Biochemist: The target is a DUF2247 family protein from Gimesia: MLKVPSKFLTRLREPVDWSDLKYAYDNQLVDGQAVIDHACHILSESGRDNDDVLAIASARETDELKPLIDRVVGSLEHSNEHSLKWALILAAFISEADVPDKLEAIEDVYSSFDYPEELAQFVCYMPMNGPDLGSKEANENRMLESLRMLAAEIVASE

The starting minibinder is: MKLKELIKKIKEALEESGRGEKEIKELEQNPEEFLKKFYRFMSKNKSVIEGHPKLREIYEMMKKL

The predicted pose of the binder on its target:
Amino acid sequence: MLKVPSKFLTRLREPVDWSDLKYAYDNQLVDGQAVIDHACHILSESGRDNDDVLAIASARETDELKPLIDRVVGSLEHSNEHSLKWALILAAFISEADVPDKLEAIEDVYSSFDYPEELAQFVCYMPMNGPDLGSKEANENRMLESLRMLAAEIVASE
Amino acid sequence: MKLKELIKKIKEALEESGRGEKEIKELEQNPEEFLKKFYRFMSKNKSVIEGHPKLREIYEMMKKL
């Protein structure tokens, strides 16, 4: 699975919080550096008022971060909201990423996140969302434009 | 009910997309596991499938298995 870099996460229109990052870290959707960078960002905005956040900001990516994250978040209740949120974040990241086959990457996200309808338009066994444009390339380019439009609702332009 | 007929219809749908080569290979290599995943996909996307007669037919056939 692709991992979303911390630089991309700073551009999200709906920012991630600690429960989002715990979900992503537990499911290998972000690396430890993304979690460390988030902690650093929080400290730069609000100062040093949480020892657990400070411990994460002071950690190395190779450290065992999960116990530290769990102390900040406490109990995490699983929800379909986390699953959908991260499926959409990954789709937006794929739209910008240097990926050789973006539509195939989206299909992998779709199946991995339990077939969210929000991504159904991009998969190979769904009806076209519009008339046949007469070539595979033209039909795929329309789908890639739809992906860019979806991404623009999720992530701000650089 | 004919499992072979169901598999044939799914293959035809994947071929019509022009992008289903990986999925066809998966279906051929492990039909039972693929059909389980495909049924889950259809169950999660009922409203989209309702608008596509070929997919709706496949879903109805799968429900009878």
């Amino acid at each position: 699975m692709l991992k979303v870099p911390s630089k991309f996460l700073t551009r999200l229109r709906e920012p991630v919080d600690w429960s989002d990052l715990k979900y992503a870290y537990d499911n290998q959707l972000v690396d430890g550096q993304a979690v460390i960078d988030h902690a650093c960002h929080i400290l730069s905005e609000s100062g040093r008022d949480n020892d657990d956040v400070l411990a994460i900001a002071s950690a190395r990516e190779t450290d065992e971060l999960k116990p530290l994250i769990d102390r900040v978040v406490g109990s995490l209740e699983h929800s379909n909201e986390h699953s959908l949120k991260w499926a959409l974040i990954l789709a937006a990241f794929i739209s910008e990423a240097d990926v050789p086959d973006k539509l195939e990457a989206i299909e992998d996200v779709y199946s991995s996140f339990d077939y969210p309808e929000e991504l159904a338009q991009f998969v190979c066994y769904m009806p076209m969302n519009g008339p046949d444009l007469g070539s595979k390339e033209a039909n795929e380019n329309r789908m890639l434009e739809s992906l860019r439009m979806l991404a623009a609702e999720i992530v701000a332009s650089e | 009910m004919k499992l072979k007929e169901l598999i044939k219809k799914i293959k035809e749908a994947l071929e019509e997309s022009g992008r289903g080569e990986k999925e066809i290979k998966e279906l051929e290599q492990n039909p039972e596991e693929f059909l389980k995943k495909f049924y889950r996909f259809m169950s999660k996307n009922k409203s989209v499938i309702e608008g596509h007669p070929k997919l709706r037919e496949i879903y109805e056939m799968m429900k009878k298995l």

Structural biologist: All structures and binding changes here are computed predictions, not laboratory measurements.

Biochemist: Weaker or stronger: the binder with R19I/G20A/F38M?

Structural biologist: Much weaker, by prediction, with no reliable pose. In the starting design, our reference, the binder's loop residue Arg19 forms a salt bridge with target Glu107 and hydrogen-bonds to the target's Phe122 backbone. Isoleucine's side chain can do neither, though the other mutations may contribute.

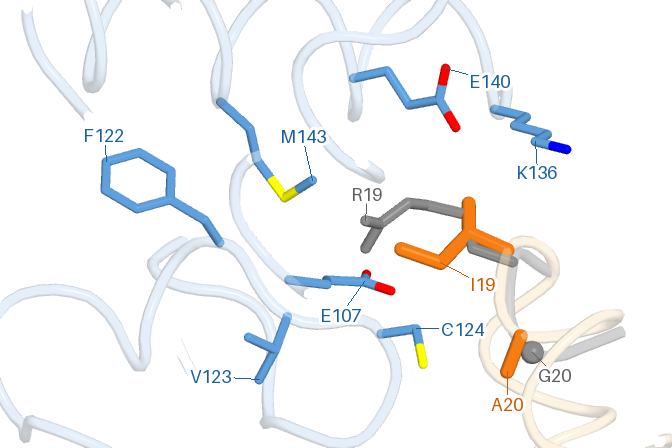
R19I/G20A overlaid on the reference pose near target Glu107 and Phe122, with old side chains gray, new ones orange and target residues blue. These views use one predicted model apiece and draw its polar contacts as dashes; the text follows the consensus of the predictions, so the two can differ.

Biochemist: Compare R19E/K44Q with the reference: which binds more tightly?

Structural biologist: The reference is predicted to, by far. The variant's placement is uncertain, but glutamate could repel target Glu107, and glutamine cannot keep Lys44's salt bridge to target Asp114.

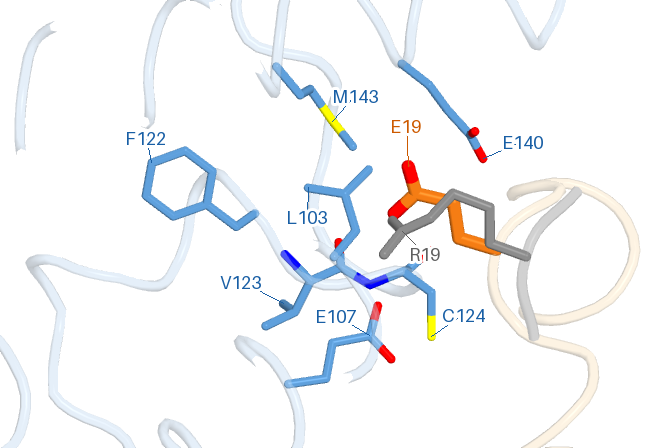
R19E overlaid on the reference pose near target Glu107 and Glu140.

Biochemist: Does L14V/R40K/K44Q reduce affinity?

Structural biologist: Yes, predicted affinity falls sharply, leaving no trustworthy pose. Binder Arg40 and Lys44 both pair with target Asp114, while Leu14 rests against target Tyr125, so both patches may suffer.

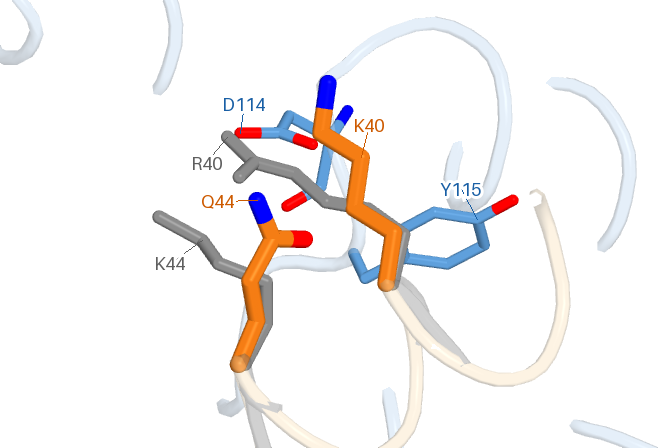
R40K/K44Q overlaid on the reference pose beside target Asp114 and Tyr115.

Biochemist: Is the binder weaker or stronger with R19L/K37D/K44R?

Structural biologist: Weaker in the prediction, and its contacts are unresolved. Position 44 stays positive, but leucine gives up Arg19's charge and position 37 turns negative, probably a poor match for this acidic surface.

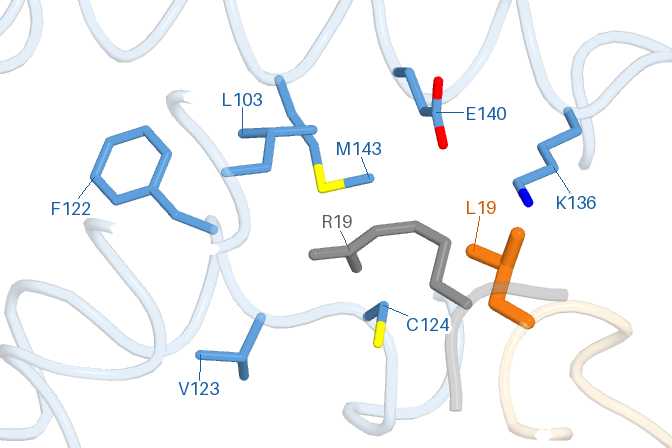
R19L near target Phe122, Cys124 and Met143.

Biochemist: Which binds more tightly, R19K/N45Y or the reference?

Structural biologist: The reference, by a wide computed margin. Binder Asn45 hydrogen-bonds to the target's Tyr110 and Tyr115 backbone, where bulky tyrosine may not fit. Lysine also lacks Arg19's branched bonding group. Without a dependable pose, both explanations are inferences.

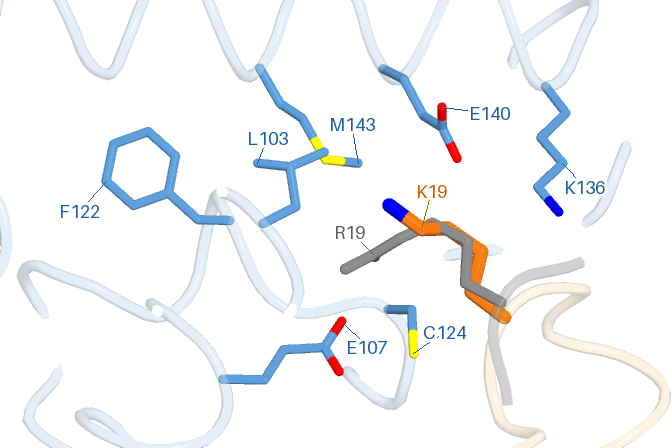
R19K near target Glu107 and Phe122.

Biochemist: Does R19Q/K22R/F38L lower affinity?

Structural biologist: Yes, modelled affinity drops steeply, and no clear pose emerges. Arginine could preserve Lys22's salt bridge to target Asp108, but glutamine removes Arg19's charge, and leucine removes the ring lying against target Tyr125.

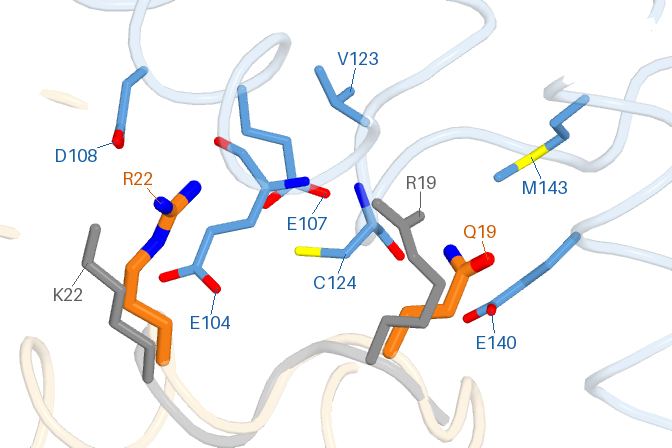
R19Q/K22R overlaid on the reference pose near target Glu107 and Asp108.

Biochemist: Weaker or stronger with R19H/F38H?

Structural biologist: Predicted to be far weaker, with uncertain placement. Histidine is shorter than arginine and mostly neutral, so it probably pairs poorly with target Glu107. It is also more polar than Phe38, perhaps making it a poorer neighbor for target Tyr125.

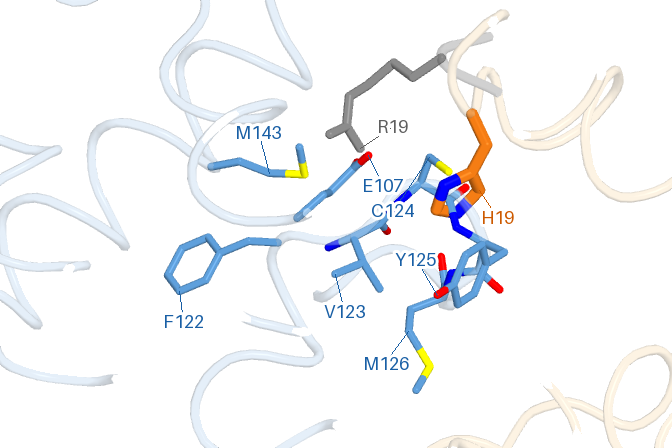
R19H overlaid on the reference pose near target Glu107 and Cys124.

Biochemist: Compare E23P/L55A with the reference: which holds tighter?

Structural biologist: The reference, predictions suggest. Binder Glu23 sits near the like-charged target Glu107, but proline may distort the second helix. Alanine shortens Leu55, which meets target Met126 and Pro127. The variant's pose is too doubtful to confirm either cost.

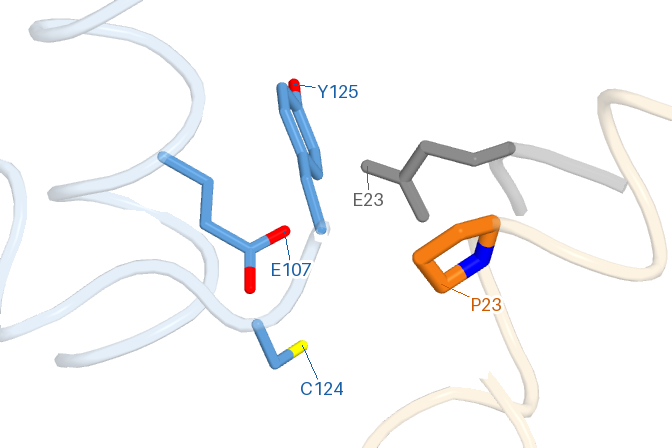
E23P near target Glu107, Cys124 and Tyr125.

Biochemist: Does R19K/F38V/L55M reduce affinity?

Structural biologist: Yes, expected affinity is much lower, with no convincing pose. Lysine may miss Arg19's bonding geometry, and valine may fall short of target Tyr125, but the mutations' effects cannot be separated.

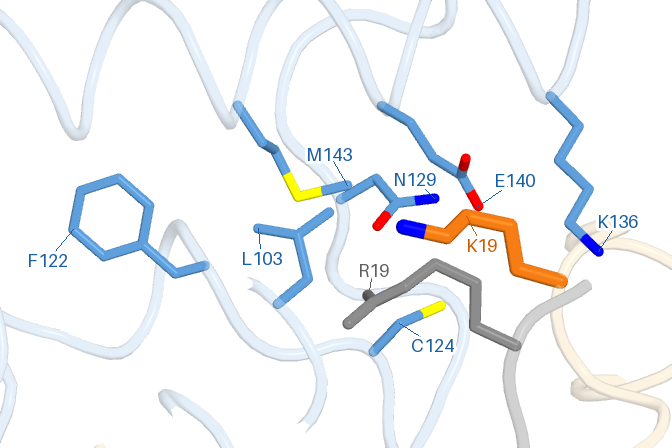
R19K near target Phe122, Cys124 and Glu140.

Biochemist: Weaker or stronger: H52R/L55F?

Structural biologist: Weaker, as modelled. Binder His52 and Leu55 both lean on target Pro127. Larger replacements might crowd that loop, although their contacts cannot be reliably assigned.

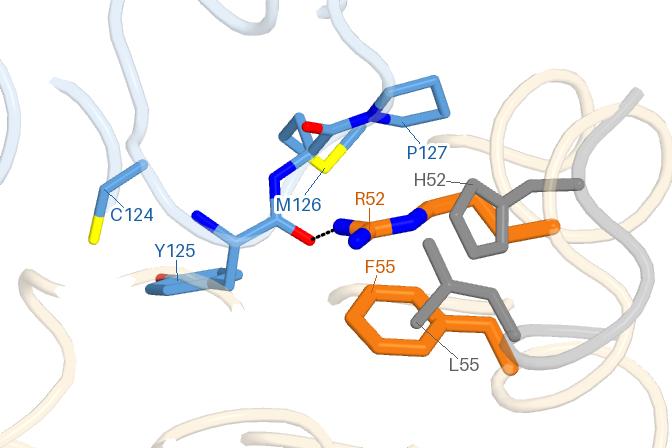
H52R/L55F beside target Met126 and Pro127.

Biochemist: Which binds more tightly, A13V/L14I or the reference?

Structural biologist: The variant is predicted to, and becomes the reference. Ala13 has no stable contact, whereas valine grazes target Cys124 and Tyr125. Ile14 trades leucine's packing against target Tyr125 for a light touch on Cys124. These faint contacts do not explain the gain.

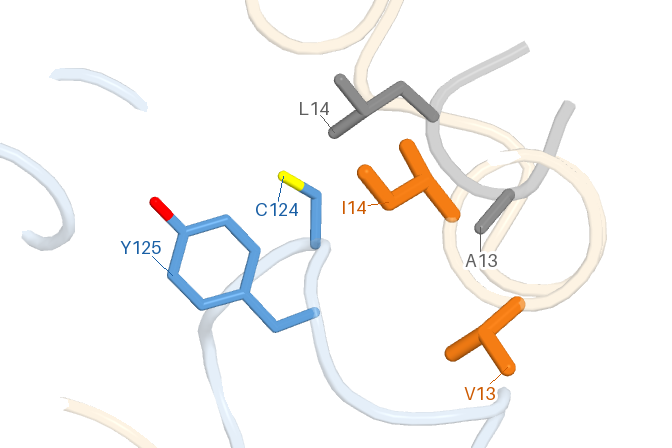
A13V/L14I beside target Cys124 and Tyr125.

Biochemist: Does adding R40W/L55V reduce affinity?

Structural biologist: Yes, computed affinity falls greatly, and the pose becomes unreliable. Tryptophan cannot replace Arg40's salt bridge to target Asp114, and valine may reach target Met126 less well than Leu55 does.

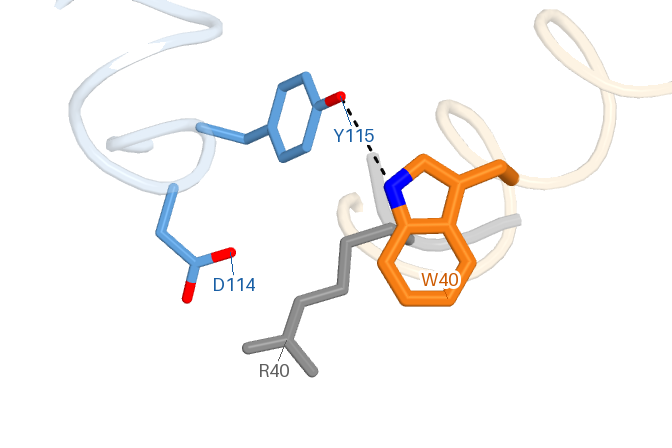
R40W beside target Asp114 and Tyr115.

Biochemist: Weaker or stronger with E16D/E23Q/F38Y?

Structural biologist: Stronger, by prediction, so this is the new reference. Where Glu16 only brushes target Met128, Asp16 makes a backbone-to-backbone hydrogen bond with it and packs against target Pro127. Gln23 removes the negative charge near target Glu107 and hydrogen-bonds to target Glu104. Tyr38 keeps the ring against target Tyr125 and adds a hydrogen bond to its backbone. Any of these may help, apparently outweighing the loss of binder Ser17's hydrogen bond and Arg19's packing with target Cys124.

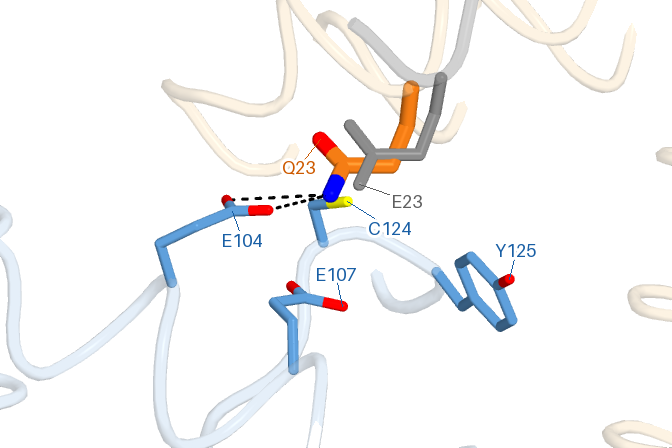
E23Q near target Glu104, Glu107 and Cys124.

Biochemist: Compare K37P/K46P with that reference: which binds more tightly?

Structural biologist: The reference, by a large predicted margin. Both lysines only skim the target. Pro37 packs against target Tyr115 and Pro46 makes no lasting contact, but the binder shifts, and Val13, Ile14 and Ser17 lose packing against target Pro127 or Cys124. The prolines probably disturb the binder's third helix.

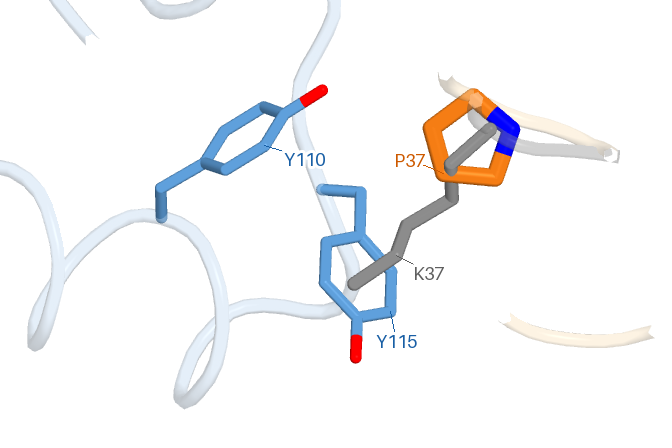
K37P near target Tyr110 and Tyr115, with the reference overlaid on the new pose.

Biochemist: Does V13L/K37A/R40H reduce affinity?

Structural biologist: Yes, predicted affinity decreases sharply. Position 13 moves from target Met126 and Pro127 to Tyr125, which loses binder Phe34's packing and Tyr38's hydrogen bond, perhaps through crowding. His40 offers target Asp114 a hydrogen bond in place of a salt bridge, while position 37 stays peripheral.

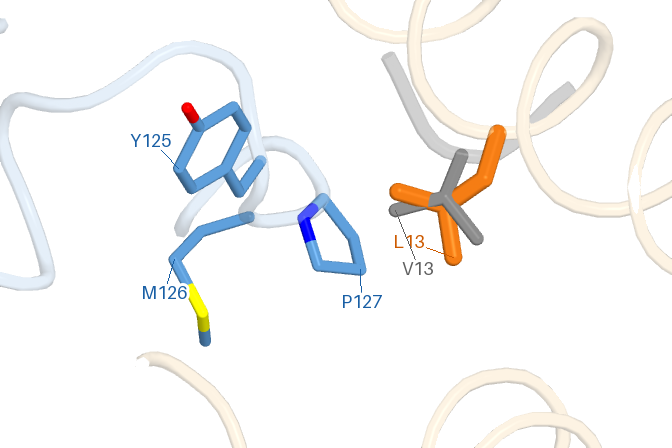
V13L beside target Tyr125, Met126 and Pro127.

Biochemist: Weaker or stronger: the binder with R40T/V48A?

Structural biologist: Weaker, as computed. Thr40 still rests against target Tyr115 but loses the salt bridge to Asp114. Ala48 gains a backbone hydrogen bond to target Glu117 but no longer reaches Met126. Either loss could be responsible.

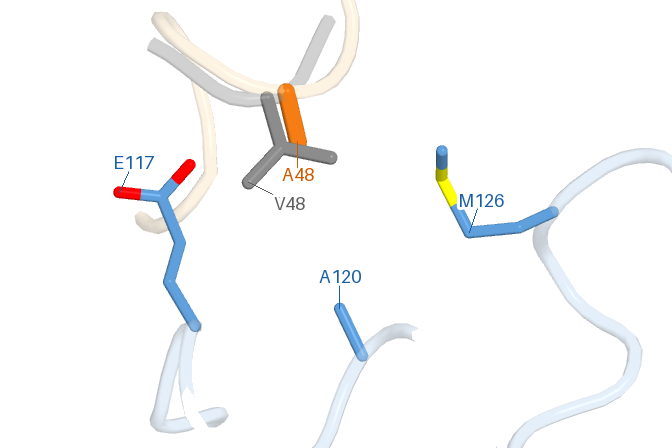
V48A near target Glu117, Ala120 and Met126.

Biochemist: Which design is best overall?

Structural biologist: The one carrying A13V/L14I/E16D/E23Q/F38Y, predicted to bind far better than the start: MKLKELIKKIKEVIEDSGRGEKQIKELEQNPEEFLKKYYRFMSKNKSVIEGHPKLREIYEMMKKL

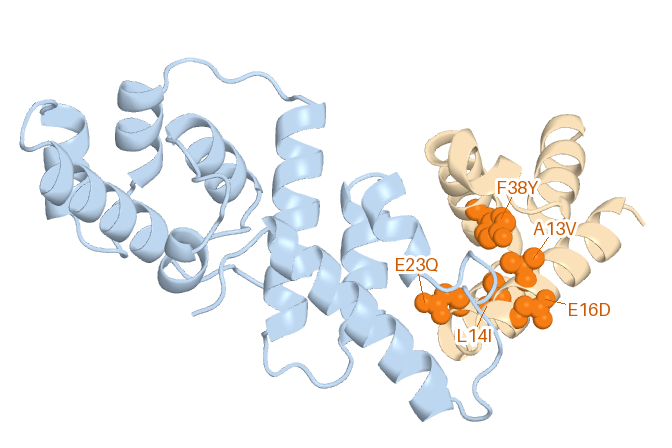
The final complex, with the target pale blue, the binder pale orange and mutated side chains as orange spheres.

Biochemist: What does this target want from a binder?

Structural biologist: The predictions favor nonpolar cover for the target loop from Cys124 to Pro127: aliphatic side chains at binder positions 13, 14, 48 and 55, histidine at 52, and aromatic rings at 34, 38 and 41, with tyrosine at 38 also bonding to the target backbone. Around that patch, they favor Arg19 and Lys22 facing the target's Glu104 and Glu107 region, and Arg40 and Lys44 facing target Asp114. Neutral amides at binder positions 23 and 45 supply hydrogen bonds.

They disfavor variants that replace Arg19 or Arg40, put proline in helices, shrink the packing residues or enlarge Val13. Every variant combines mutations, however, so each single-position preference remains an inference.